Engineer: A glycine in a target helix offers its bare backbone to the binder, with no side chain in the way. The protein is an IraD/Gp25-like domain-containing protein from Actinomycetota, and we start from a helical minibinder.

Target: MSADFIGRGWGFPLRPGPTGGIGMVDRDQEIQEAIRLVLGTAPGERPMRPEFGCGIHDLVFAAADGATAGHISREVRTALDRWEPRIDVADVVVAFDSVDVGTLYIEIHYTVKSTNDQRNLVFPFYTIPSGEGEAD

Starting binder: SLGRRILIMLRAMLKHAEIEYVRRVLERTVEEFARARTLEEMVEVLKRYLREMRASGREDWETYSVMGILRVAIKRLEEEIRRRQ

A model of the two together, with the target as the first chain:
Amino acid sequence: MSADFIGRGWGFPLRPGPTGGIGMVDRDQEIQEAIRLVLGTAPGERPMRPEFGCGIHDLVFAAADGATAGHISREVRTALDRWEPRIDVADVVVAFDSVDVGTLYIEIHYTVKSTNDQRNLVFPFYTIPSGEGEAD
Amino acid sequence: SLGRRILIMLRAMLKHAEIEYVRRVLERTVEEFARARTLEEMVEVLKRYLREMRASGREDWETYSVMGILRVAIKRLEEEIRRRQ
Repeated sequence: MSADFIGRGWGFPLRPGPTGGIGMVDRDQEIQEAIRLVLGTAPGERPMRPEFGCGIHDLVFAAADGATAGHISREVRTALDRWEPRIDVADVVVAFDSVDVGTLYIEIHYTVKSTNDQRNLVFPFYTIPSGEGEAD
Repeated sequence: SLGRRILIMLRAMLKHAEIEYVRRVLERTVEEFARARTLEEMVEVLKRYLREMRASGREDWETYSVMGILRVAIKRLEEEIRRRQ
């Protein structure tokens, strides 16, 4: 949805050119997409860059507890520090969804270095439900 | 059971899928995985869809995320098969 017109009007991106407002929106979206790509990619999945990515996929079978949350937070911070140089990561908060079992949310609080803007991004991730489910 | 736990995870991924390609692949993956009767069959379903996703040439974050999770699930199933031998 490119509803970037309210309050600042107006075209797709906020500001042109000034890069025409467009440049600001596109840059924010580009950074968010890059963050998602870093977090979503397991190392080894990109043949030309096998070190790229984040180690959180190895944690999908880990228990849904504070130790796992801490581990996820460290993996996320390590990956973004290494692979997304346009941001400073201020905090990573992991919350397990009490209603939608098997889902957790990784909230990344970051500052865009070039503008000093503070942003948040929520990345959904998955872990195995507590217990075993139904018996075989 | 390991199979049931993986199925629950696949369904959660499908529920939250944002990209249509990913949703369509996960729909088929869930359907076929739910019908698998052995750990070996489960492995083969996941391997087939992982190969399909790798061959797609897609580089969006969600495709990569699913590929990574499928690989870990395959690894875990294969470990269970070996433990039972």

Analyst: Every structure and binding outcome here is computed rather than measured. That glycine is target Gly40, and it hydrogen-bonds to the backbone of binder Ser65. The binder's first and fourth helices make most of the contacts.

Engineer: Does the binder swap Trp61Phe improve binding over the start?

Analyst: No, predicted binding declines sharply. Tryptophan rests against target Arg36, Leu37 and Phe123, whereas phenylalanine misses Leu37. Binder Glu18 also loses its salt bridge to Arg36. Losing the Leu37 contact may contribute.

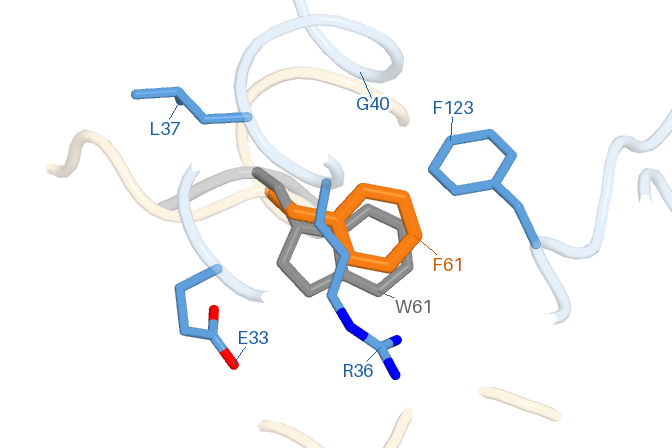
Trp61Phe beside target Arg36, Leu37 and Phe123, with the old side chain gray, the new one orange and target residues blue. These views use one predicted model apiece and draw its polar contacts as dashes; the text follows the consensus of the predictions, so the two can differ.

Engineer: Good or bad for binding: Met67Arg, in the fourth helix?

Analyst: Good, by prediction. Methionine only grazes target Glu45. Arginine forms a salt bridge with it and hydrogen-bonds to its backbone, so complementary charge probably explains the gain. This becomes the best design so far.

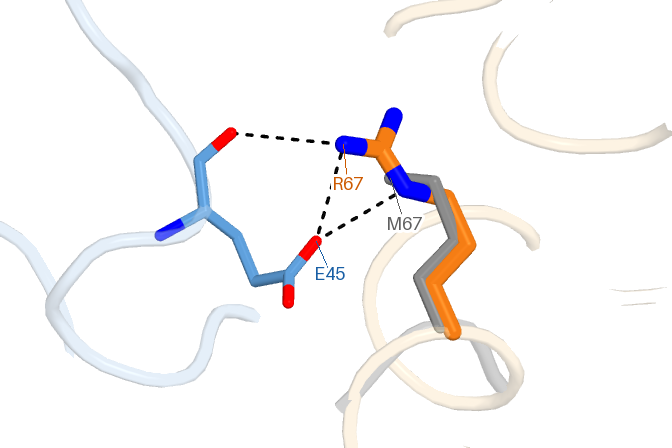
Met67Arg beside target Glu45.

Engineer: What's the binding outcome of Glu59Pro, in the loop before that helix?

Analyst: A large predicted reduction. Glutamate pairs with target Arg46, while proline makes no lasting contact. Binder Asp60 takes over the salt bridge, but binder Arg54 loses its own to target Glu45. Proline's rigid backbone may reshape the loop.

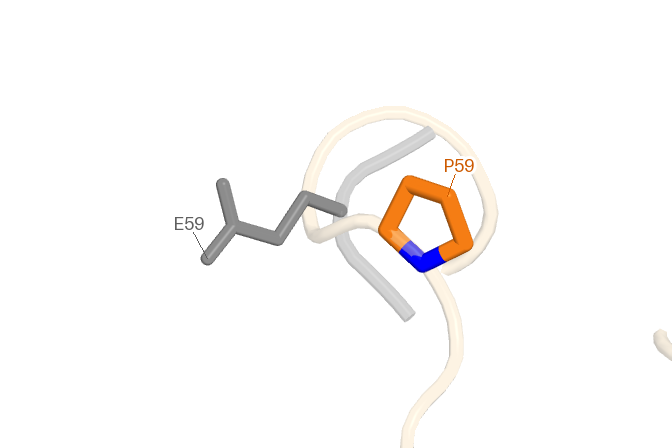
Glu59Pro, with the old binder laid onto the new pose and no target residue close enough to draw.

Engineer: Is complex formation favoured or disfavoured by Ile69Met?

Analyst: Disfavoured in the model. Isoleucine lies against target Phe125 and Tyr126. Methionine also reaches His57 and Val60, but binder Val72 loses touch with Val60. The longer, more flexible chain may compete with its neighbour for space.

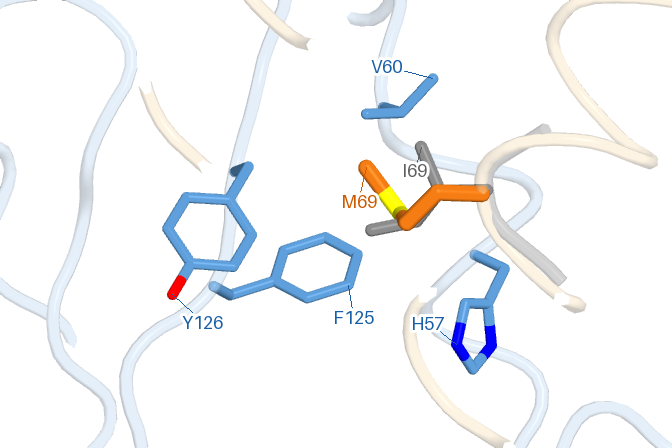
Ile69Met among target His57, Val60, Phe125 and Tyr126.

Engineer: Do Tyr64Gln and Ser65Gln together cost us anything?

Analyst: No cost; predicted binding holds. Of tyrosine's target partners, Leu37, Thr41, Glu45 and Arg46, Gln64 keeps only Thr41. Gln65 retains the Gly40 bond, reaches target Phe123 and Tyr126, and hydrogen-bonds to the backbone of Pro124. A loss and a gain may cancel, but the swaps can't be judged separately. Neither is kept.

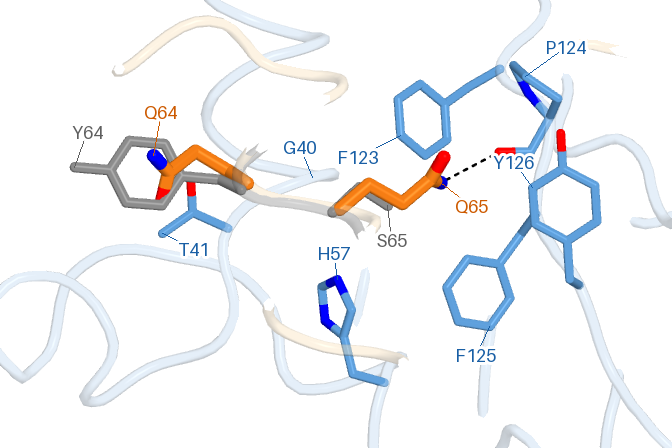
Tyr64Gln and Ser65Gln near target Gly40, Thr41, Phe123, Pro124 and Tyr126.

Engineer: Compared with the best design so far, does Tyr64Phe improve binding?

Analyst: No, predicted binding is on a par. Phenylalanine touches the same target residues as tyrosine, so the hydroxyl appears dispensable. Tyrosine stays.

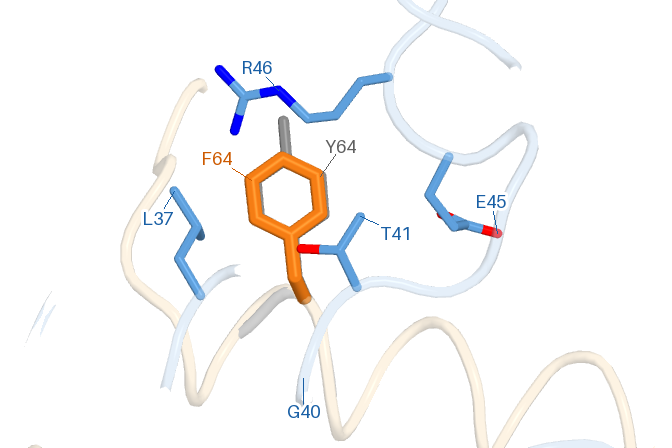
Tyr64Phe against target Leu37, Thr41, Glu45 and Arg46.

Engineer: Is Ser1Tyr, at the binder's N-terminus, good or bad for binding?

Analyst: Bad, in the prediction. Serine makes a backbone hydrogen bond with target Ala135 and touches Asp136. Tyrosine holds neither contact, perhaps because its bulk keeps the two chain ends apart.

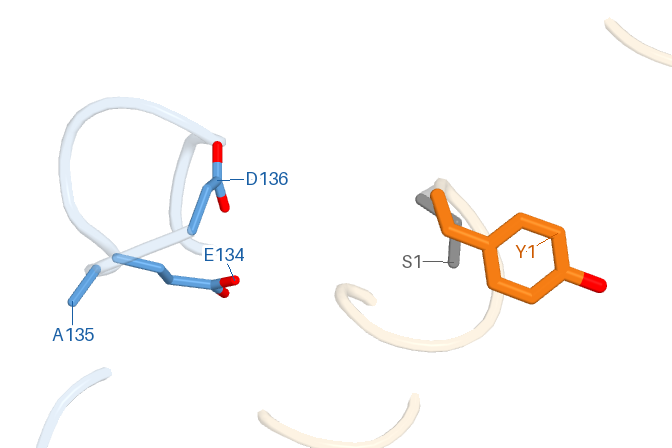
Ser1Tyr near target Ala135 and Asp136.

Engineer: What happens to binding with Met9Phe, in the first helix?

Analyst: A steep computed drop. Methionine sits against target Ile128, and phenylalanine adds Val60 and Tyr126. However, binder Ala12 loses target Tyr126, and binder Lys15 and His16 let go of target Asp100. The rigid ring may push the rest of the helix out of position.

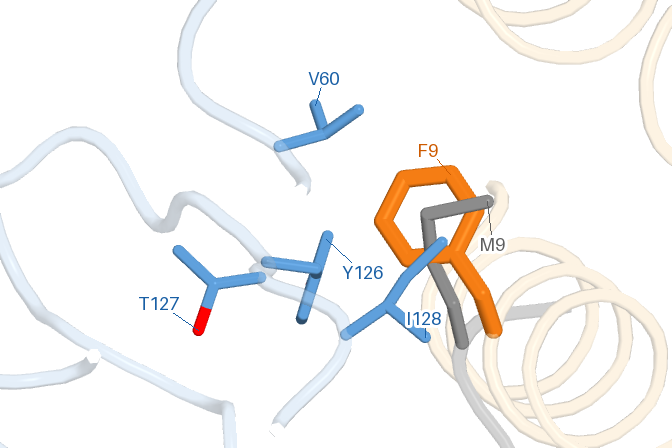
Met9Phe among target Val60, Tyr126 and Ile128.

Engineer: Does Val72Trp, in the fourth helix, favour or disfavour the complex?

Analyst: The model strongly disfavours it. Valine nestles against target His57, Val60 and Phe61. Tryptophan keeps these and adds Asp58, but binder Leu2 and Ile6 lose target Phe61, and binder Lys15 loses target Asp100. The indole is probably too large to share this patch with the first helix.

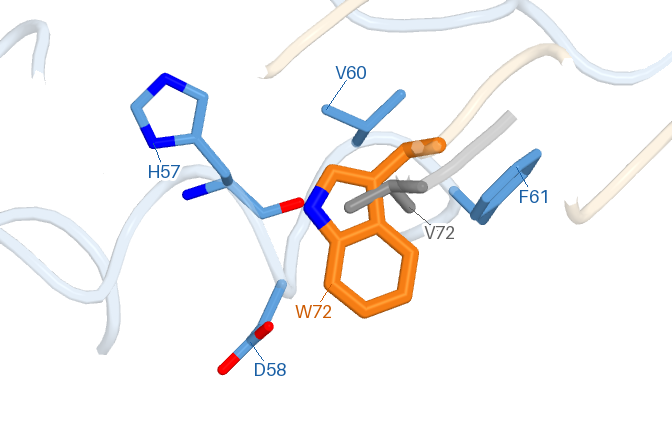
Val72Trp against target His57, Asp58, Val60 and Phe61.

Engineer: Does Arg54Lys, in the third helix, cost us any binding?

Analyst: No, binding is expected to hold. Arginine's salt bridge to target Glu45 disappears, and lysine finds no stable partner. Binder Arg67 and Arg71 also pair with Glu45, which may make this bridge expendable. Arg54 stays.

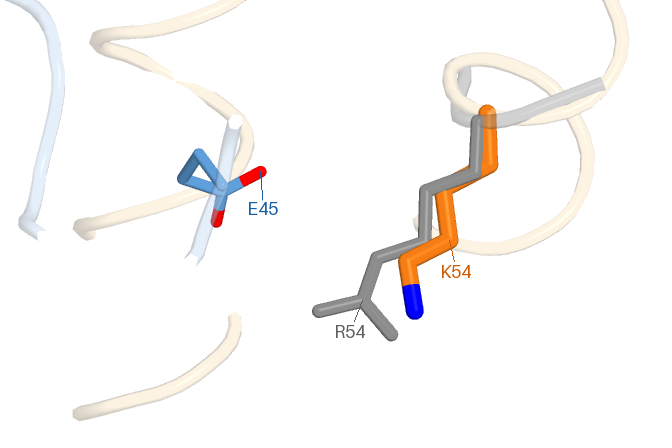
Arg54Lys near target Glu45.

Engineer: Does Arg76Gln, in the fourth helix, bind better than the best design so far?

Analyst: No, the two are predicted to be level. Both side chains lean on target Phe61, suggesting that the contact doesn't need a positive charge. The swap is dropped.

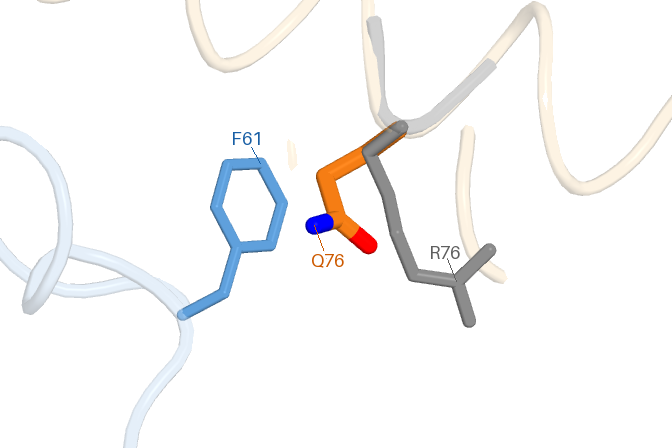
Arg76Gln beside target Phe61.

Engineer: Good or bad for binding: Arg67Phe?

Analyst: Bad, as modelled. Phenylalanine touches target Glu45 but can supply neither arginine's salt bridge nor its hydrogen bond. Binder Glu59 also loses its bridge to target Arg46. With methionine and phenylalanine both trailing arginine, this position appears to prefer charge to hydrophobic bulk.

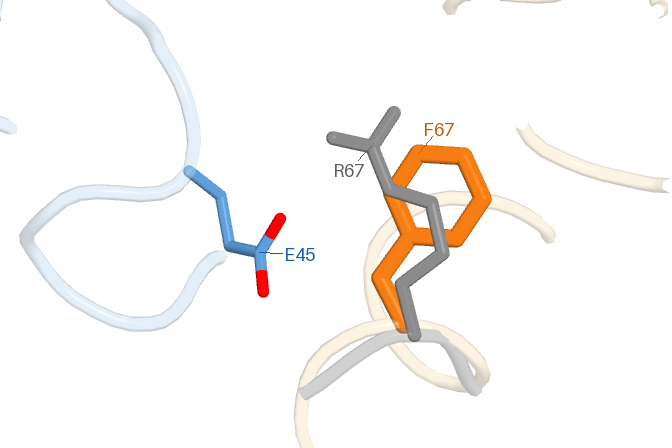
Arg67Phe beside target Glu45.

Engineer: What's the outcome of a trial combining Trp61His and Ala73Val?

Analyst: A predicted improvement. Histidine keeps target Arg36 and Leu37 but gives up Phe123. Valine settles against target Phe61, which alanine scarcely reaches, though binder Leu2 and Ile6 lose that ring. Neither swap is tested alone, so the credit can't be assigned. Both go into the best design so far.

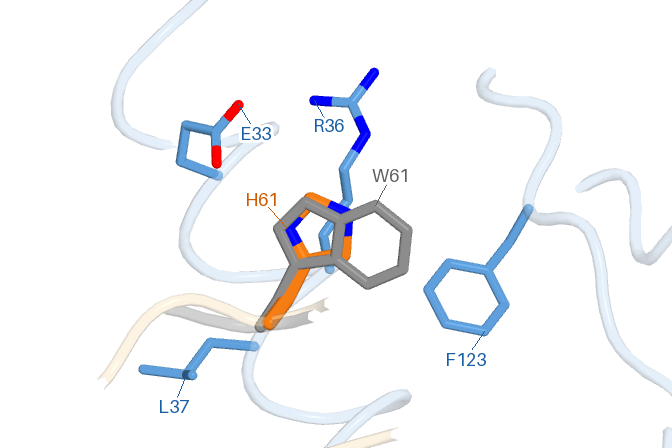
Trp61His near target Arg36, Leu37 and Phe123.

Engineer: Is complex formation favoured or disfavoured by Gly68His?

Analyst: Heavily disfavoured, by prediction. Glycine just brushes target Ala42, Glu45 and His57. Histidine presses on Ala42 and His57 and hydrogen-bonds to Asp58. Meanwhile binder Ile8, Met9 and Arg54 lose target Pro129, Thr127 and Glu45, respectively. Glycine probably allows a close approach that the ring obstructs.

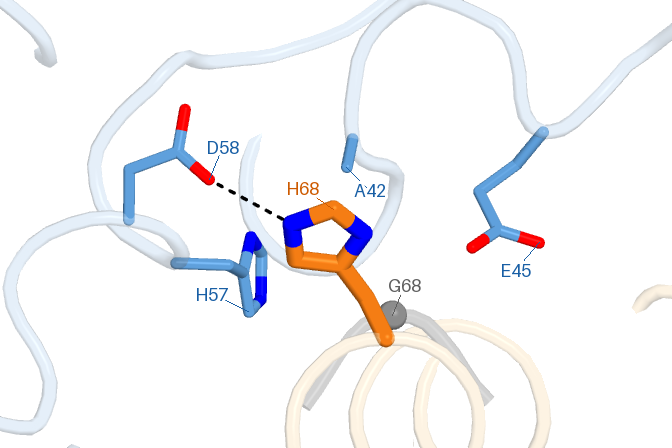
Gly68His among target Ala42, Glu45, His57 and Asp58.

Engineer: Does His61Glu cost us anything?

Analyst: Yes, much of the predicted binding is lost. Glutamate still touches target Arg36 and Leu37, so the contacts don't explain it. A negative charge may sit poorly beside the hydrophobic Leu37 and the acidic Glu33 of the target.

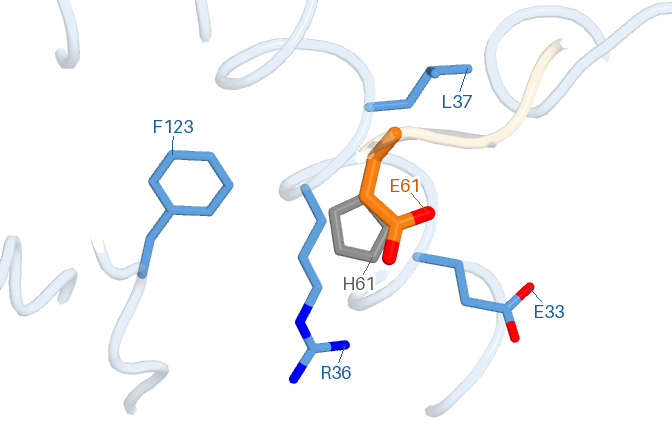
His61Glu near target Glu33, Arg36, Leu37 and Phe123.

Engineer: Does Ser65Leu improve on the best design so far?

Analyst: Yes, predicted binding improves. Serine contacts only target Gly40. Leucine preserves that backbone bond and extends to target His57, Phe123 and Phe125, probably filling an aromatic-lined space that serine leaves open. Binder Ile6 and Val72 also regain target Phe61 and Val60, respectively. The swap is carried forward.

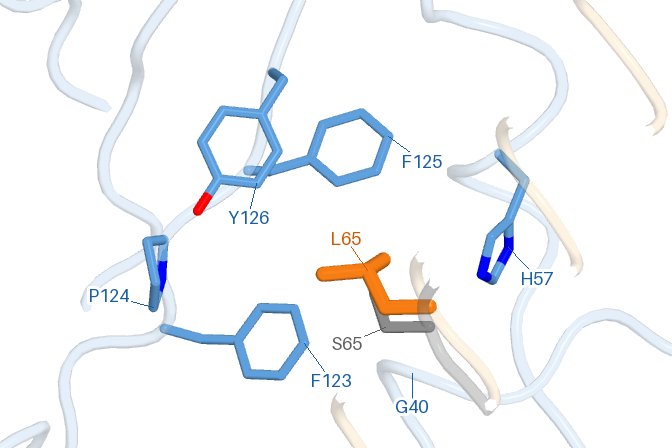
Ser65Leu among target Gly40, His57, Phe123 and Phe125.

Engineer: Good or bad for binding: Leu65Ile?

Analyst: Neither, in the prediction. Isoleucine keeps target Gly40, Phe123 and Phe125, and trades His57 for Tyr126. The space seems to accept either branched hydrophobic shape. Leucine stays.

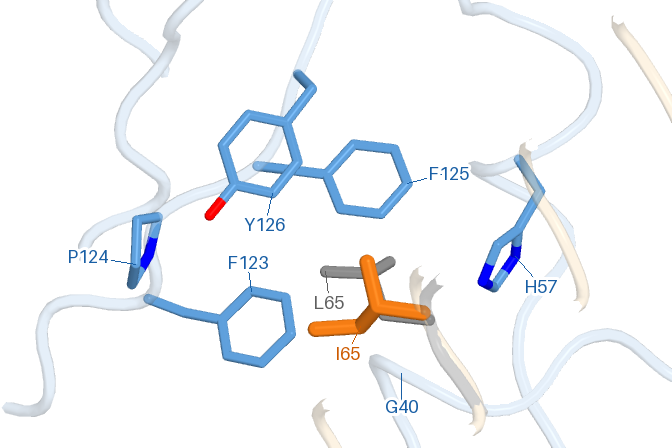
Leu65Ile among target Gly40, His57, Phe123, Phe125 and Tyr126.

Engineer: Which design comes out best overall?

Analyst: The one carrying Trp61His, Ser65Leu, Met67Arg and Ala73Val. Its modelled interface is confident, and it is predicted to bind far better than the start.

Final binder: SLGRRILIMLRAMLKHAEIEYVRRVLERTVEEFARARTLEEMVEVLKRYLREMRASGREDHETYLVRGILRVVIKRLEEEIRRRQ

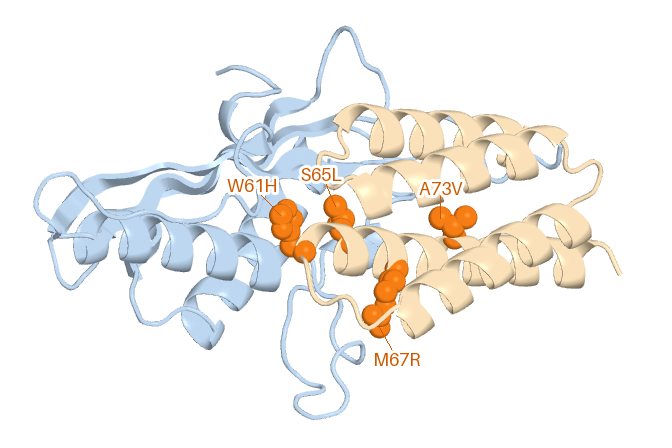
The final complex, with the target pale blue, the binder pale orange and side chains that differ from the start as orange spheres.

Engineer: What does this target want from a binder?

Analyst: The predictions favour a close-fitting fourth helix. Binder position 65 bonds to the backbone of target Gly40 and does well with leucine or isoleucine against target Phe123 and Phe125. Binder position 67 prefers arginine, facing target Glu45, while tyrosine and phenylalanine serve equally at 64. Binder His61, against target Arg36 and Leu37, and binder Val73, against target Phe61, are supported only as a pair.

Elsewhere, the predictions favour keeping binder Ser1, Met9, Glu59, Gly68, Ile69 and Val72, while positions 54 and 76 are more forgiving. They argue against phenylalanine or glutamate at binder position 61, proline at 59, and bulky rings at 1, 9, 68 and 72. At 9, 68 and 72, a larger side chain gains local contacts while the binder loses others, and predicted binding falls sharply.